Q: The target is the phage gp6-like head-tail connector protein from Bacillota: MNFYIGNSVNEVNVQDFNIEFSDELLDYIYKIHGEAHIDMSKLFQIQPYEDMEISKDDLPLIANICIYILENSMLKKYDEPDEGQKMVKDLFDIIQKAQAKGKGIVSIGD

The starting antibody Fv, with heavy (HC) and light (LC) chains each numbered sequentially, is: VH: QVQLVQSGAEVKKPGASVKVSCKAFGYTFTDSFIHWVRQAPGQGLEWVGWIDPEDGETRYAQKFQGRVTMTRDTSISTAYMELSRLRSDDTAVYYCARLNLSLQLTFDSWGQGTMVTVSS VL: DIQMTQSPSSVSASVGDRVTIACQASQYIHNLLNWYQQRPGKAPQLLIYAASRLYSGVPSRFSGSGSGTDFTLTINSLQPEDFATYYCQQSYSAPLTFGGGTKLEIK

Computed backbone of the complex, before any changes:
Amino acid sequence: MNFYIGNSVNEVNVQDFNIEFSDELLDYIYKIHGEAHIDMSKLFQIQPYEDMEISKDDLPLIANICIYILENSMLKKYDEPDEGQKMVKDLFDIIQKAQAKGKGIVSIGD
Amino acid sequence: QVQLVQSGAEVKKPGASVKVSCKAFGYTFTDSFIHWVRQAPGQGLEWVGWIDPEDGETRYAQKFQGRVTMTRDTSISTAYMELSRLRSDDTAVYYCARLNLSLQLTFDSWGQGTMVTVSS
Amino acid sequence: DIQMTQSPSSVSASVGDRVTIACQASQYIHNLLNWYQQRPGKAPQLLIYAASRLYSGVPSRFSGSGSGTDFTLTINSLQPEDFATYYCQQSYSAPLTFGGGTKLEIK
Repeated sequence: MNFYIGNSVNEVNVQDFNIEFSDELLDYIYKIHGEAHIDMSKLFQIQPYEDMEISKDDLPLIANICIYILENSMLKKYDEPDEGQKMVKDLFDIIQKAQAKGKGIVSIGD
Repeated sequence: QVQLVQSGAEVKKPGASVKVSCKAFGYTFTDSFIHWVRQAPGQGLEWVGWIDPEDGETRYAQKFQGRVTMTRDTSISTAYMELSRLRSDDTAVYYCARLNLSLQLTFDSWGQGTMVTVSS
Repeated sequence: DIQMTQSPSSVSASVGDRVTIACQASQYIHNLLNWYQQRPGKAPQLLIYAASRLYSGVPSRFSGSGSGTDFTLTINSLQPEDFATYYCQQSYSAPLTFGGGTKLEIK
């Protein structure tokens, strides 16, 4: 799935700046999140096979989830830890840019 | 080291315009937003607006809409703020500040400030 | 826009004292609150981000706490260089707004 800056799916051009986030990584995080000490539900609301609009009000919560994952080395046992860490960092970075512009995020499913 | 260097102090008459520059050093200029914040004598910080140097997109505070224009020249890593139809209550120190997108939206580097005095 | 209210507007204290400064947001901002120090005649400088994280190079006598709408900056064992104006700023929702400032003066 790919994430874009925008308030609606209708704003998105597939050629716009975006980041890639794999379904496998999302599933892995979901499998292990029972060990975490924060609520990750805002990350897990994302549907990999649907286009979704993520409200700007949810972005700070998802950003904190990203920080938690990276700071606690939660991906060390993921099949490709370096790739997983890059995808989480990329998600964090696009969220920060969207917040700075006062916009939401759009996820485009596979 | 990250550094923002601003143009020098300006004295203007009411109705004139002023253009303040902010040159960036020590980072990739297009990776961070530049915000403009002013401070009237003895007062607090007042947000004026921002520019994204990558694409030139801007956002202005409602109070300044129609009087402020923010631009940049990426070839010299410089942002500009122009304020028109100046009045005496525009007298302030004008700061540029870098919004660090990787440090949870913090203003982690500030220019030294540019005093703009508007008097008859 | 999110309004940020600081209190007190000024405080007098002596070197070695402990001082607390409050900041209140007009709506819930989670932990997305930054603190800045502005010495007389100087630009503001970042002290604390995400309510409680010390910025690089900031002395450990500075600490931040709070979540939601109510936040506190604490300065332990005041030093002469700490006499300045302090601003909070929310980073939750654009426009990124500042509090009115708290001036810390020598008693």

A: All structures and binding outcomes here are computed predictions, not laboratory measurements.

Q: What happens with HC p.Gln104Phe in CDR-H3 and LC p.Ala94Ser in CDR-L3?

A: The variant is about as likely to bind, by the model, so the start remains the baseline, the design each variant builds on. HC Phe104 keeps glutamine's packing against target Ile67 and backbone hydrogen bond to Gln96, and also reaches Phe92. LC Ser94, like alanine, only grazes the target. Elsewhere, HC Ser102 gains a hydrogen bond to target Asp93, while HC Glu57 loses its salt bridge to Lys103.

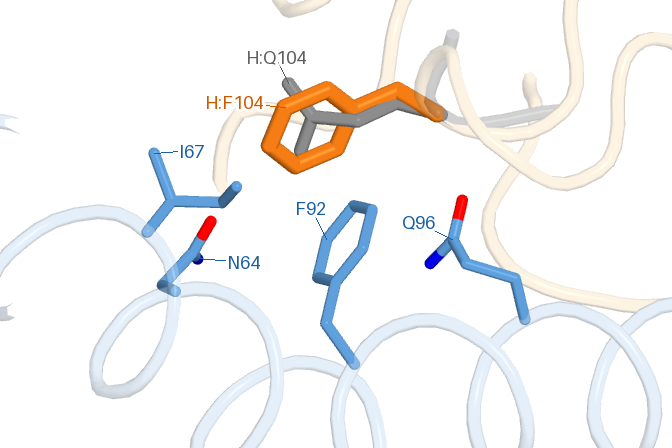
HC p.Gln104Phe, with the old side chain gray, the new one orange, and target Asn64, Ile67, Phe92 and Gln96 blue. The close-ups each come from a single predicted structure, whose polar contacts are dashed; the text counts only contacts that most of the models share.

Q: And HC p.Asp55Trp in CDR-H2 with HC p.Leu105Met in CDR-H3?

A: These are expected to hurt badly. In the baseline, HC Asp55 forms a salt bridge with target Lys101, and HC Leu105 rests against target Gln96 and Gln99. The variant cannot be placed reliably, so blaming lost charge or altered fit is only inference.

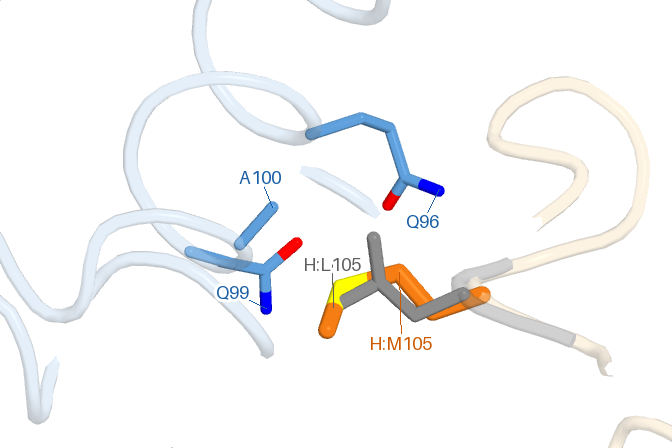
HC p.Leu105Met beside target Gln96, Gln99 and Ala100.

Q: What about HC p.Phe33Leu in CDR-H1 and LC p.Leu32Val in CDR-L1?

A: They are expected neither to help nor to hurt. HC Leu33 retains phenylalanine's contacts with target Ala100 and Lys101 but gives up Lys97, and the shorter LC Val32 loses target Pro60. Those lost contacts appear dispensable here.

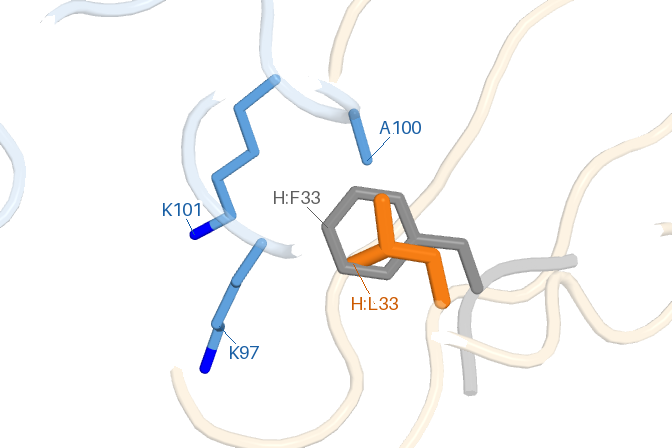
HC p.Phe33Leu with target Lys97, Ala100 and Lys101.

Q: How do HC p.Trp50Lys in CDR-H2 and LC p.His30Phe in CDR-L1 fare?

A: By the model, this variant is far less likely to bind. HC Trp50 originally lies against target Lys101, and LC His30 against target Leu61. No dependable arrangement emerges afterward. A positive charge beside the target's lysine may repel it, though either replacement could be responsible.

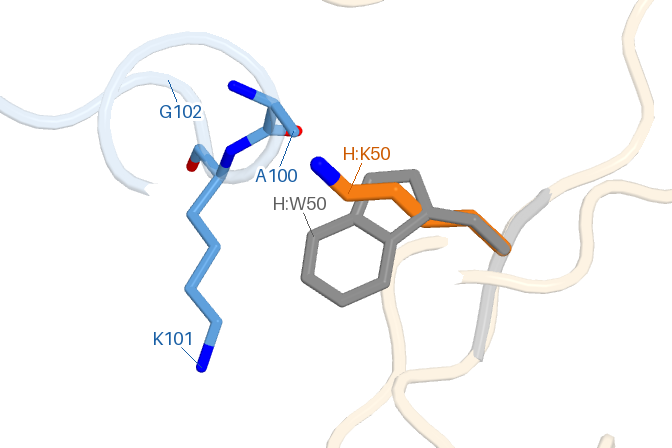
HC p.Trp50Lys, laid onto the baseline's pose, near target Ala100, Lys101 and Gly102.

Q: Suppose HC p.Phe33Trp and p.Leu105Gln come with LC p.Arg53Ala and p.Tyr92Met?

A: That combination is expected to hurt greatly. It removes the side chain of LC Arg53 in CDR-L2, which pairs with target Glu71, and that of LC Tyr92 in CDR-L3, which touches target Pro60 and hydrogen-bonds to the Asp57 backbone. It also brings bulk toward target Lys101 and polarity toward Gln96. The new contacts are uncertain, and the causes cannot be separated.

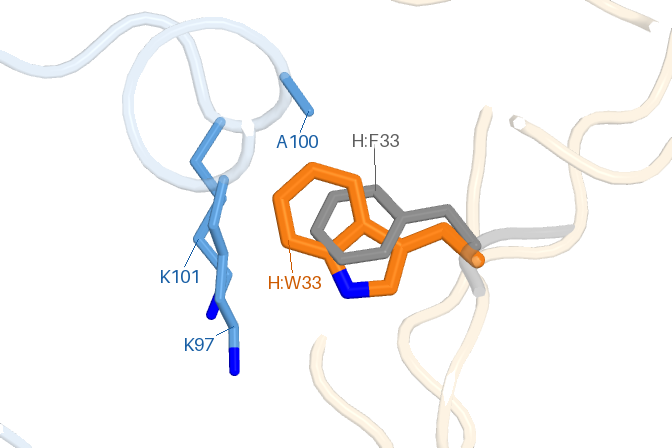
HC p.Phe33Trp, overlaid on the baseline's pose, with target Lys97, Ala100 and Lys101.

Q: What of LC p.Asn31Ser and p.Leu32Ile, neighbours in CDR-L1?

A: The variant is less likely to bind, by the model. LC Ile32 still meets target Pro60, but LC Ser31 loses asparagine's hydrogen bond to target Asn64. Serine may be too short to span that gap.

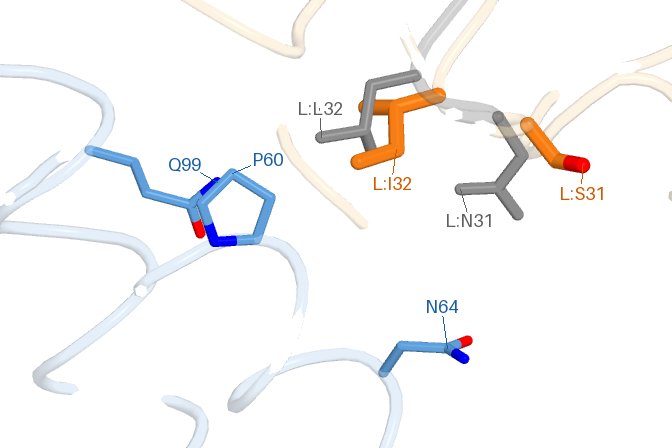
LC p.Leu32Ile and p.Asn31Ser near target Pro60, Asn64 and Gln99.

Q: And LC p.Asn31Ser alongside HC p.Leu101Pro in CDR-H3?

A: This pairing is expected to hurt severely. Baseline HC Leu101 leans on target Gln96 and Lys97, whereas the variant has no trustworthy placement. Proline restricts the backbone and could distort the loop, compounding any loss of the bond to target Asn64.

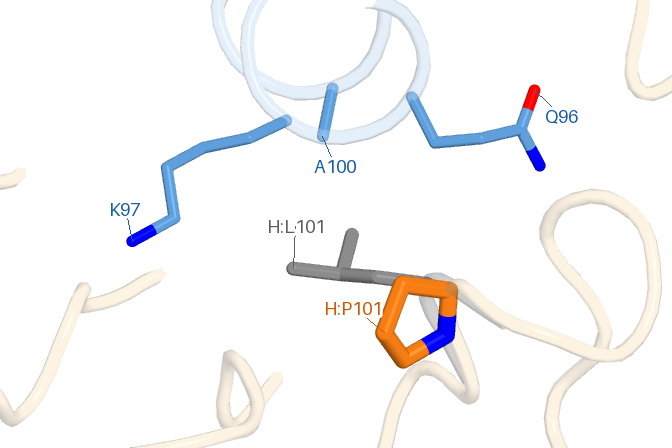
HC p.Leu101Pro with target Gln96, Lys97 and Ala100.

Q: What do LC p.Leu32Gln and p.Arg53Met do?

A: They make binding less likely, by the model. LC Gln32 only brushes target Pro60, where leucine sits firmly, and uncharged LC Met53 loses the salt bridge to target Glu71. HC Leu101 also slips off target Gln96. Both charge pairing and packing may contribute.

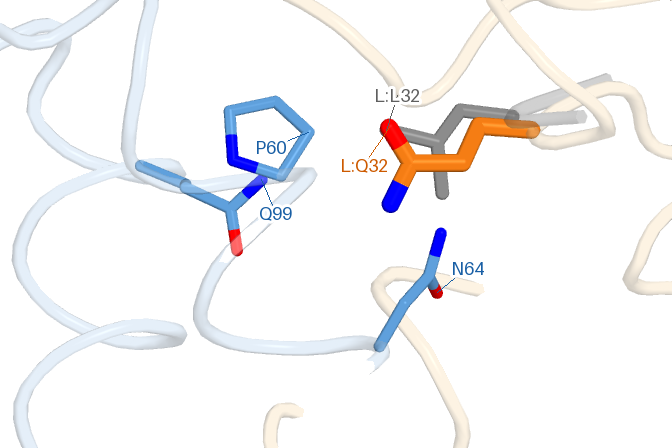
LC p.Leu32Gln beside target Pro60, Asn64 and Gln99.

Q: How about HC p.Arg59Lys in CDR-H2 with HC p.Leu105Tyr?

A: Binding becomes much less likely, by the model. HC Arg59 has only a glancing contact with target Lys101, and lysine preserves its charge. Suspicion therefore falls on HC Tyr105, perhaps a poor fit against target Gln96 and Gln99, although no reliable structure confirms this.

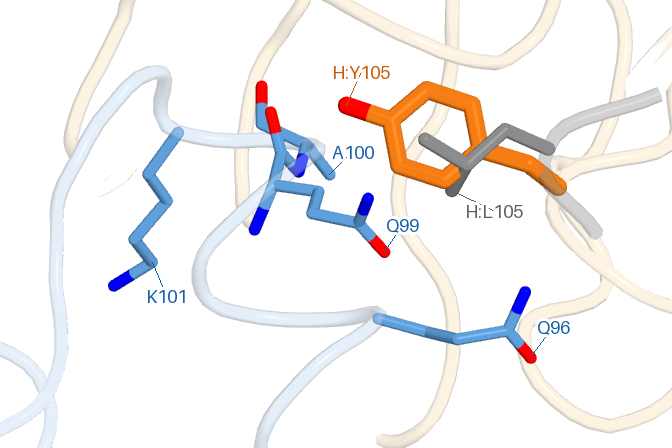
HC p.Leu105Tyr among target Gln96, Gln99, Ala100 and Lys101.

Q: What if HC p.Gln104Phe is paired with LC p.Leu32Tyr?

A: Together they are expected to help, and this variant becomes the baseline. HC Phe104 again adds target Phe92 to its Ile67 contact, a hydrophobic patch suited to a ring, and HC Ser102 bonds to target Asp93. LC Tyr32 keeps leucine's contact with target Pro60, adds Asn64, and hydrogen-bonds to both Asn64 and the Pro60 backbone. Since the earlier phenylalanine variant is neutral, tyrosine or the combination probably matters.

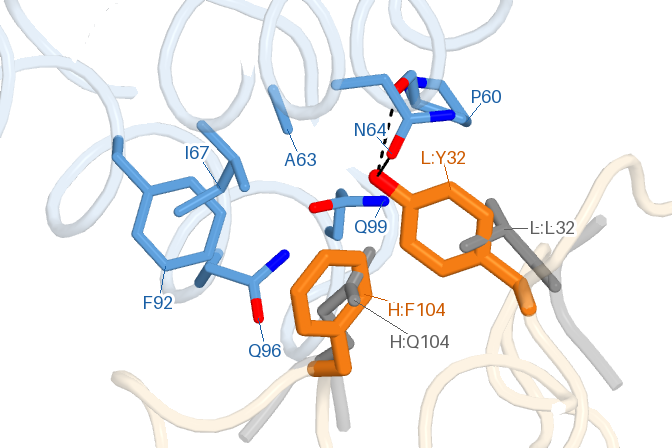
HC p.Gln104Phe and LC p.Leu32Tyr with target Pro60, Asn64, Ile67, Phe92 and Gln96.

Q: From there, what about LC p.Tyr92His and p.Ala94Ser?

A: The modelled likelihood of binding hardly changes. LC His92 lies against target Pro60 as tyrosine does, suggesting either ring serves. LC Ser94 remains at the fringe, and LC His30 picks up target Pro60.

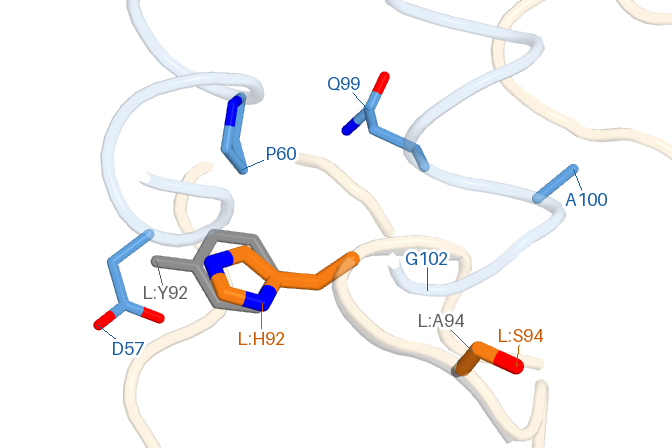
LC p.Tyr92His and p.Ala94Ser near target Asp57, Pro60, Gln99 and Ala100.

Q: And HC p.Phe33Val with HC p.Leu105Val?

A: The valines are expected to hurt sharply. Baseline HC Phe33 covers target Lys97, Ala100 and Lys101, while HC Leu105 fits against target Gln96, Gln99 and Ala100, with a backbone hydrogen bond to Gln96. Short, beta-branched valine may underfill either site, but the variant's position is unresolved.

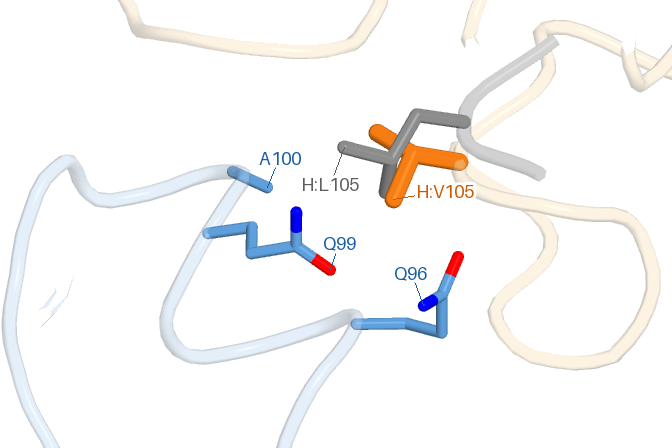
HC p.Leu105Val beside target Gln96, Gln99 and Ala100.

Q: What follows from LC p.His30Leu and p.Tyr32Met?

A: By the model, binding is about equally likely. LC Met32 keeps target Pro60 but loses tyrosine's hydrogen bonds and Asn64 packing. LC Leu30 covers target Pro60 as well as Leu61. Either this hydrophobic contact compensates, or those bonds matter little.

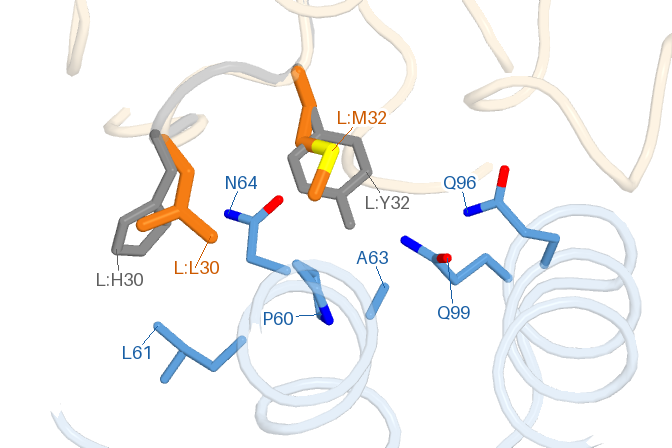
LC p.Tyr32Met and p.His30Leu with target Pro60, Leu61 and Asn64.

Q: How do HC p.Asp52Ile in CDR-H2 and LC p.Arg53Lys compare?

A: They are expected to make little difference. LC Lys53 preserves the salt bridge to target Glu71. HC Ile52 still touches target Lys101 but cannot pair with its charge; HC Trp50 and HC Asp55 also lose their hold on that lysine, and HC Glu57 on target Lys103. The contacts do not explain why so much loss is tolerated.

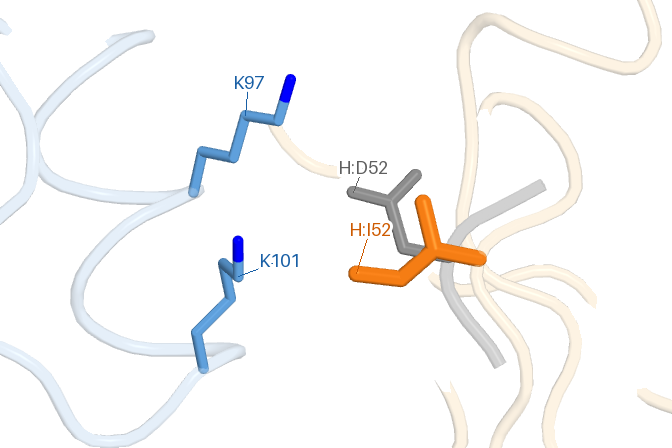
HC p.Asp52Ile near target Lys97 and Lys101.

Q: What about HC p.Glu54Asp and p.Phe107Leu with LC p.Ala94Ser and p.Pro95Asp?

A: This variant is more likely to bind, by the model, and becomes the baseline. LC Ser94 now settles against target Lys101, where alanine only skims nearby residues. HC Asp54 in CDR-H2 just reaches target Lys97. Neither HC position 107 in CDR-H3 nor LC position 95 in CDR-L3 holds the target before or after.

Elsewhere, HC Phe104 gains target Asn64, LC His30 gains target Pro60, and LC Tyr32 hydrogen-bonds to target Gln96. HC Phe33 and HC Asp52 lose some packing, and HC Glu57 releases target Lys103. The loops may be resettling, but no single replacement can take the credit.

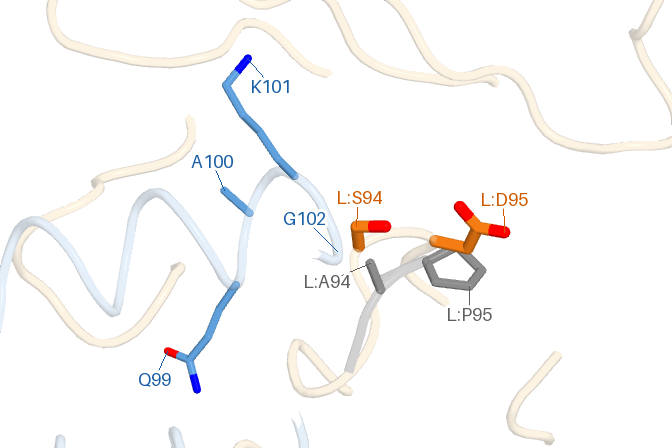
LC p.Ala94Ser and p.Pro95Asp with target Gln99, Ala100, Lys101 and Gly102.

Q: On that baseline, what do LC p.Tyr32Asn and p.Arg53Ile do?

A: They are expected to hurt a great deal. LC Tyr32 rests on target Pro60 and Gln99 and hydrogen-bonds to Gln96 and Gln99; the smaller asparagine scarcely reaches that surface. LC Ile53 forfeits the bridge to target Glu71, and HC Phe104 loses target Asn64. HC Glu57 regains target Lys103, apparently too little to compensate.

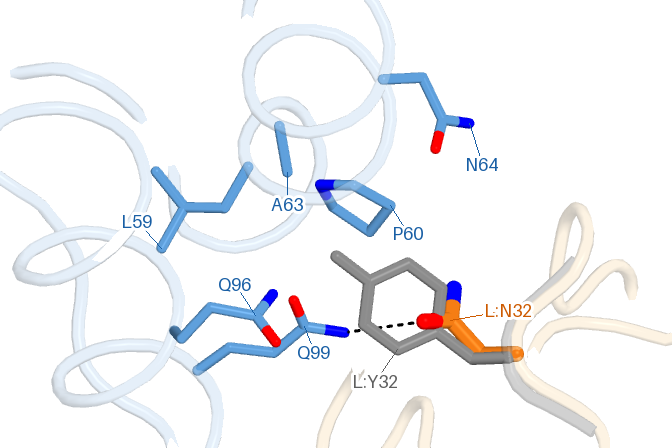
LC p.Tyr32Asn near target Pro60, Asn64, Gln96 and Gln99.

Q: And HC p.Trp50Glu and p.Phe104Val with LC p.Arg53Leu and p.Tyr92Arg?

A: The model makes this variant far less likely to bind. HC Glu50 retains only faint contact with target Lys101, as does HC Val104 with target Ile67, Phe92 and Gln96. LC Leu53 loses target Glu71, and hydrogen bonds to target Asn64, Asp93 and Gln96 disappear. LC Arg92 turns a hydrogen bond with target Asp57 into a salt bridge, but this and gains at target Lys97, Lys101 and Lys103 seem unable to offset the losses.

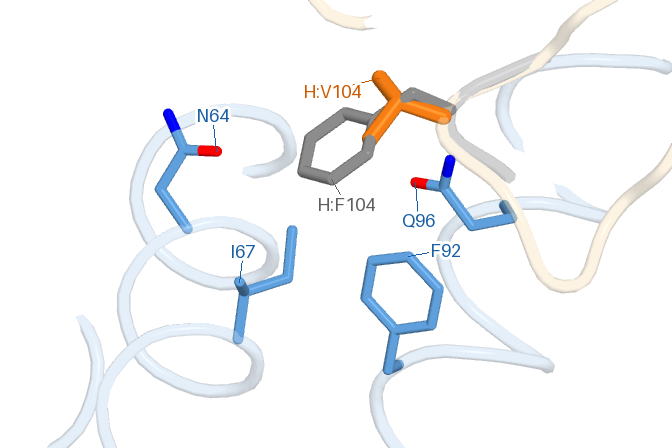
HC p.Phe104Val with target Asn64, Ile67, Phe92 and Gln96.

Q: Which design is best overall?

A: The one carrying HC p.Glu54Asp, p.Gln104Phe and p.Phe107Leu with LC p.Leu32Tyr, p.Ala94Ser and p.Pro95Asp. By the model, it is far more likely to bind than the start, and its interface is confidently predicted. Its sequence is: VH: QVQLVQSGAEVKKPGASVKVSCKAFGYTFTDSFIHWVRQAPGQGLEWVGWIDPDDGETRYAQKFQGRVTMTRDTSISTAYMELSRLRSDDTAVYYCARLNLSLFLTLDSWGQGTMVTVSS VL: DIQMTQSPSSVSASVGDRVTIACQASQYIHNYLNWYQQRPGKAPQLLIYAASRLYSGVPSRFSGSGSGTDFTLTINSLQPEDFATYYCQQSYSSDLTFGGGTKLEIK

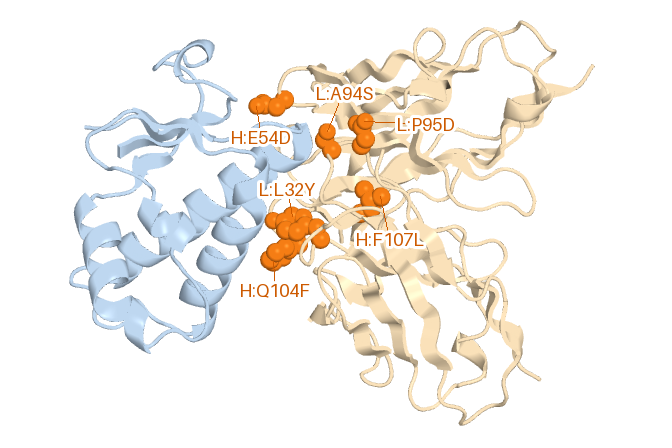
The whole final complex, with the target pale blue, the binder pale orange, and side chains differing from the start as orange spheres.

Q: What does this target want from a binder?

A: The predictions favor hydrophobic CDR-H3 side chains against its helices: phenylalanine at HC 104 for target Ile67 and Phe92, leucine at HC 101 for target Lys97, and leucine at HC 105 for target Gln96, Gln99 and Ala100. On the light chain, they favor a positive charge at LC 53 for target Glu71, asparagine at LC 31 for target Asn64, and a ring at LC 92 for target Pro60. Tyrosine at LC 32 offers packing and hydrogen bonds, though methionine serves alongside LC Leu30. Target Lys101 is surrounded by HC Phe33, Trp50, Asp52, Asp55 and Glu57, with some of that charge pairing dispensable.

The predictions argue against replacing HC Leu105, neutralizing LC 53, shortening LC Asn31, charging HC 50 or putting proline at HC 101. Each warning is an inference, because these replacements always come with others.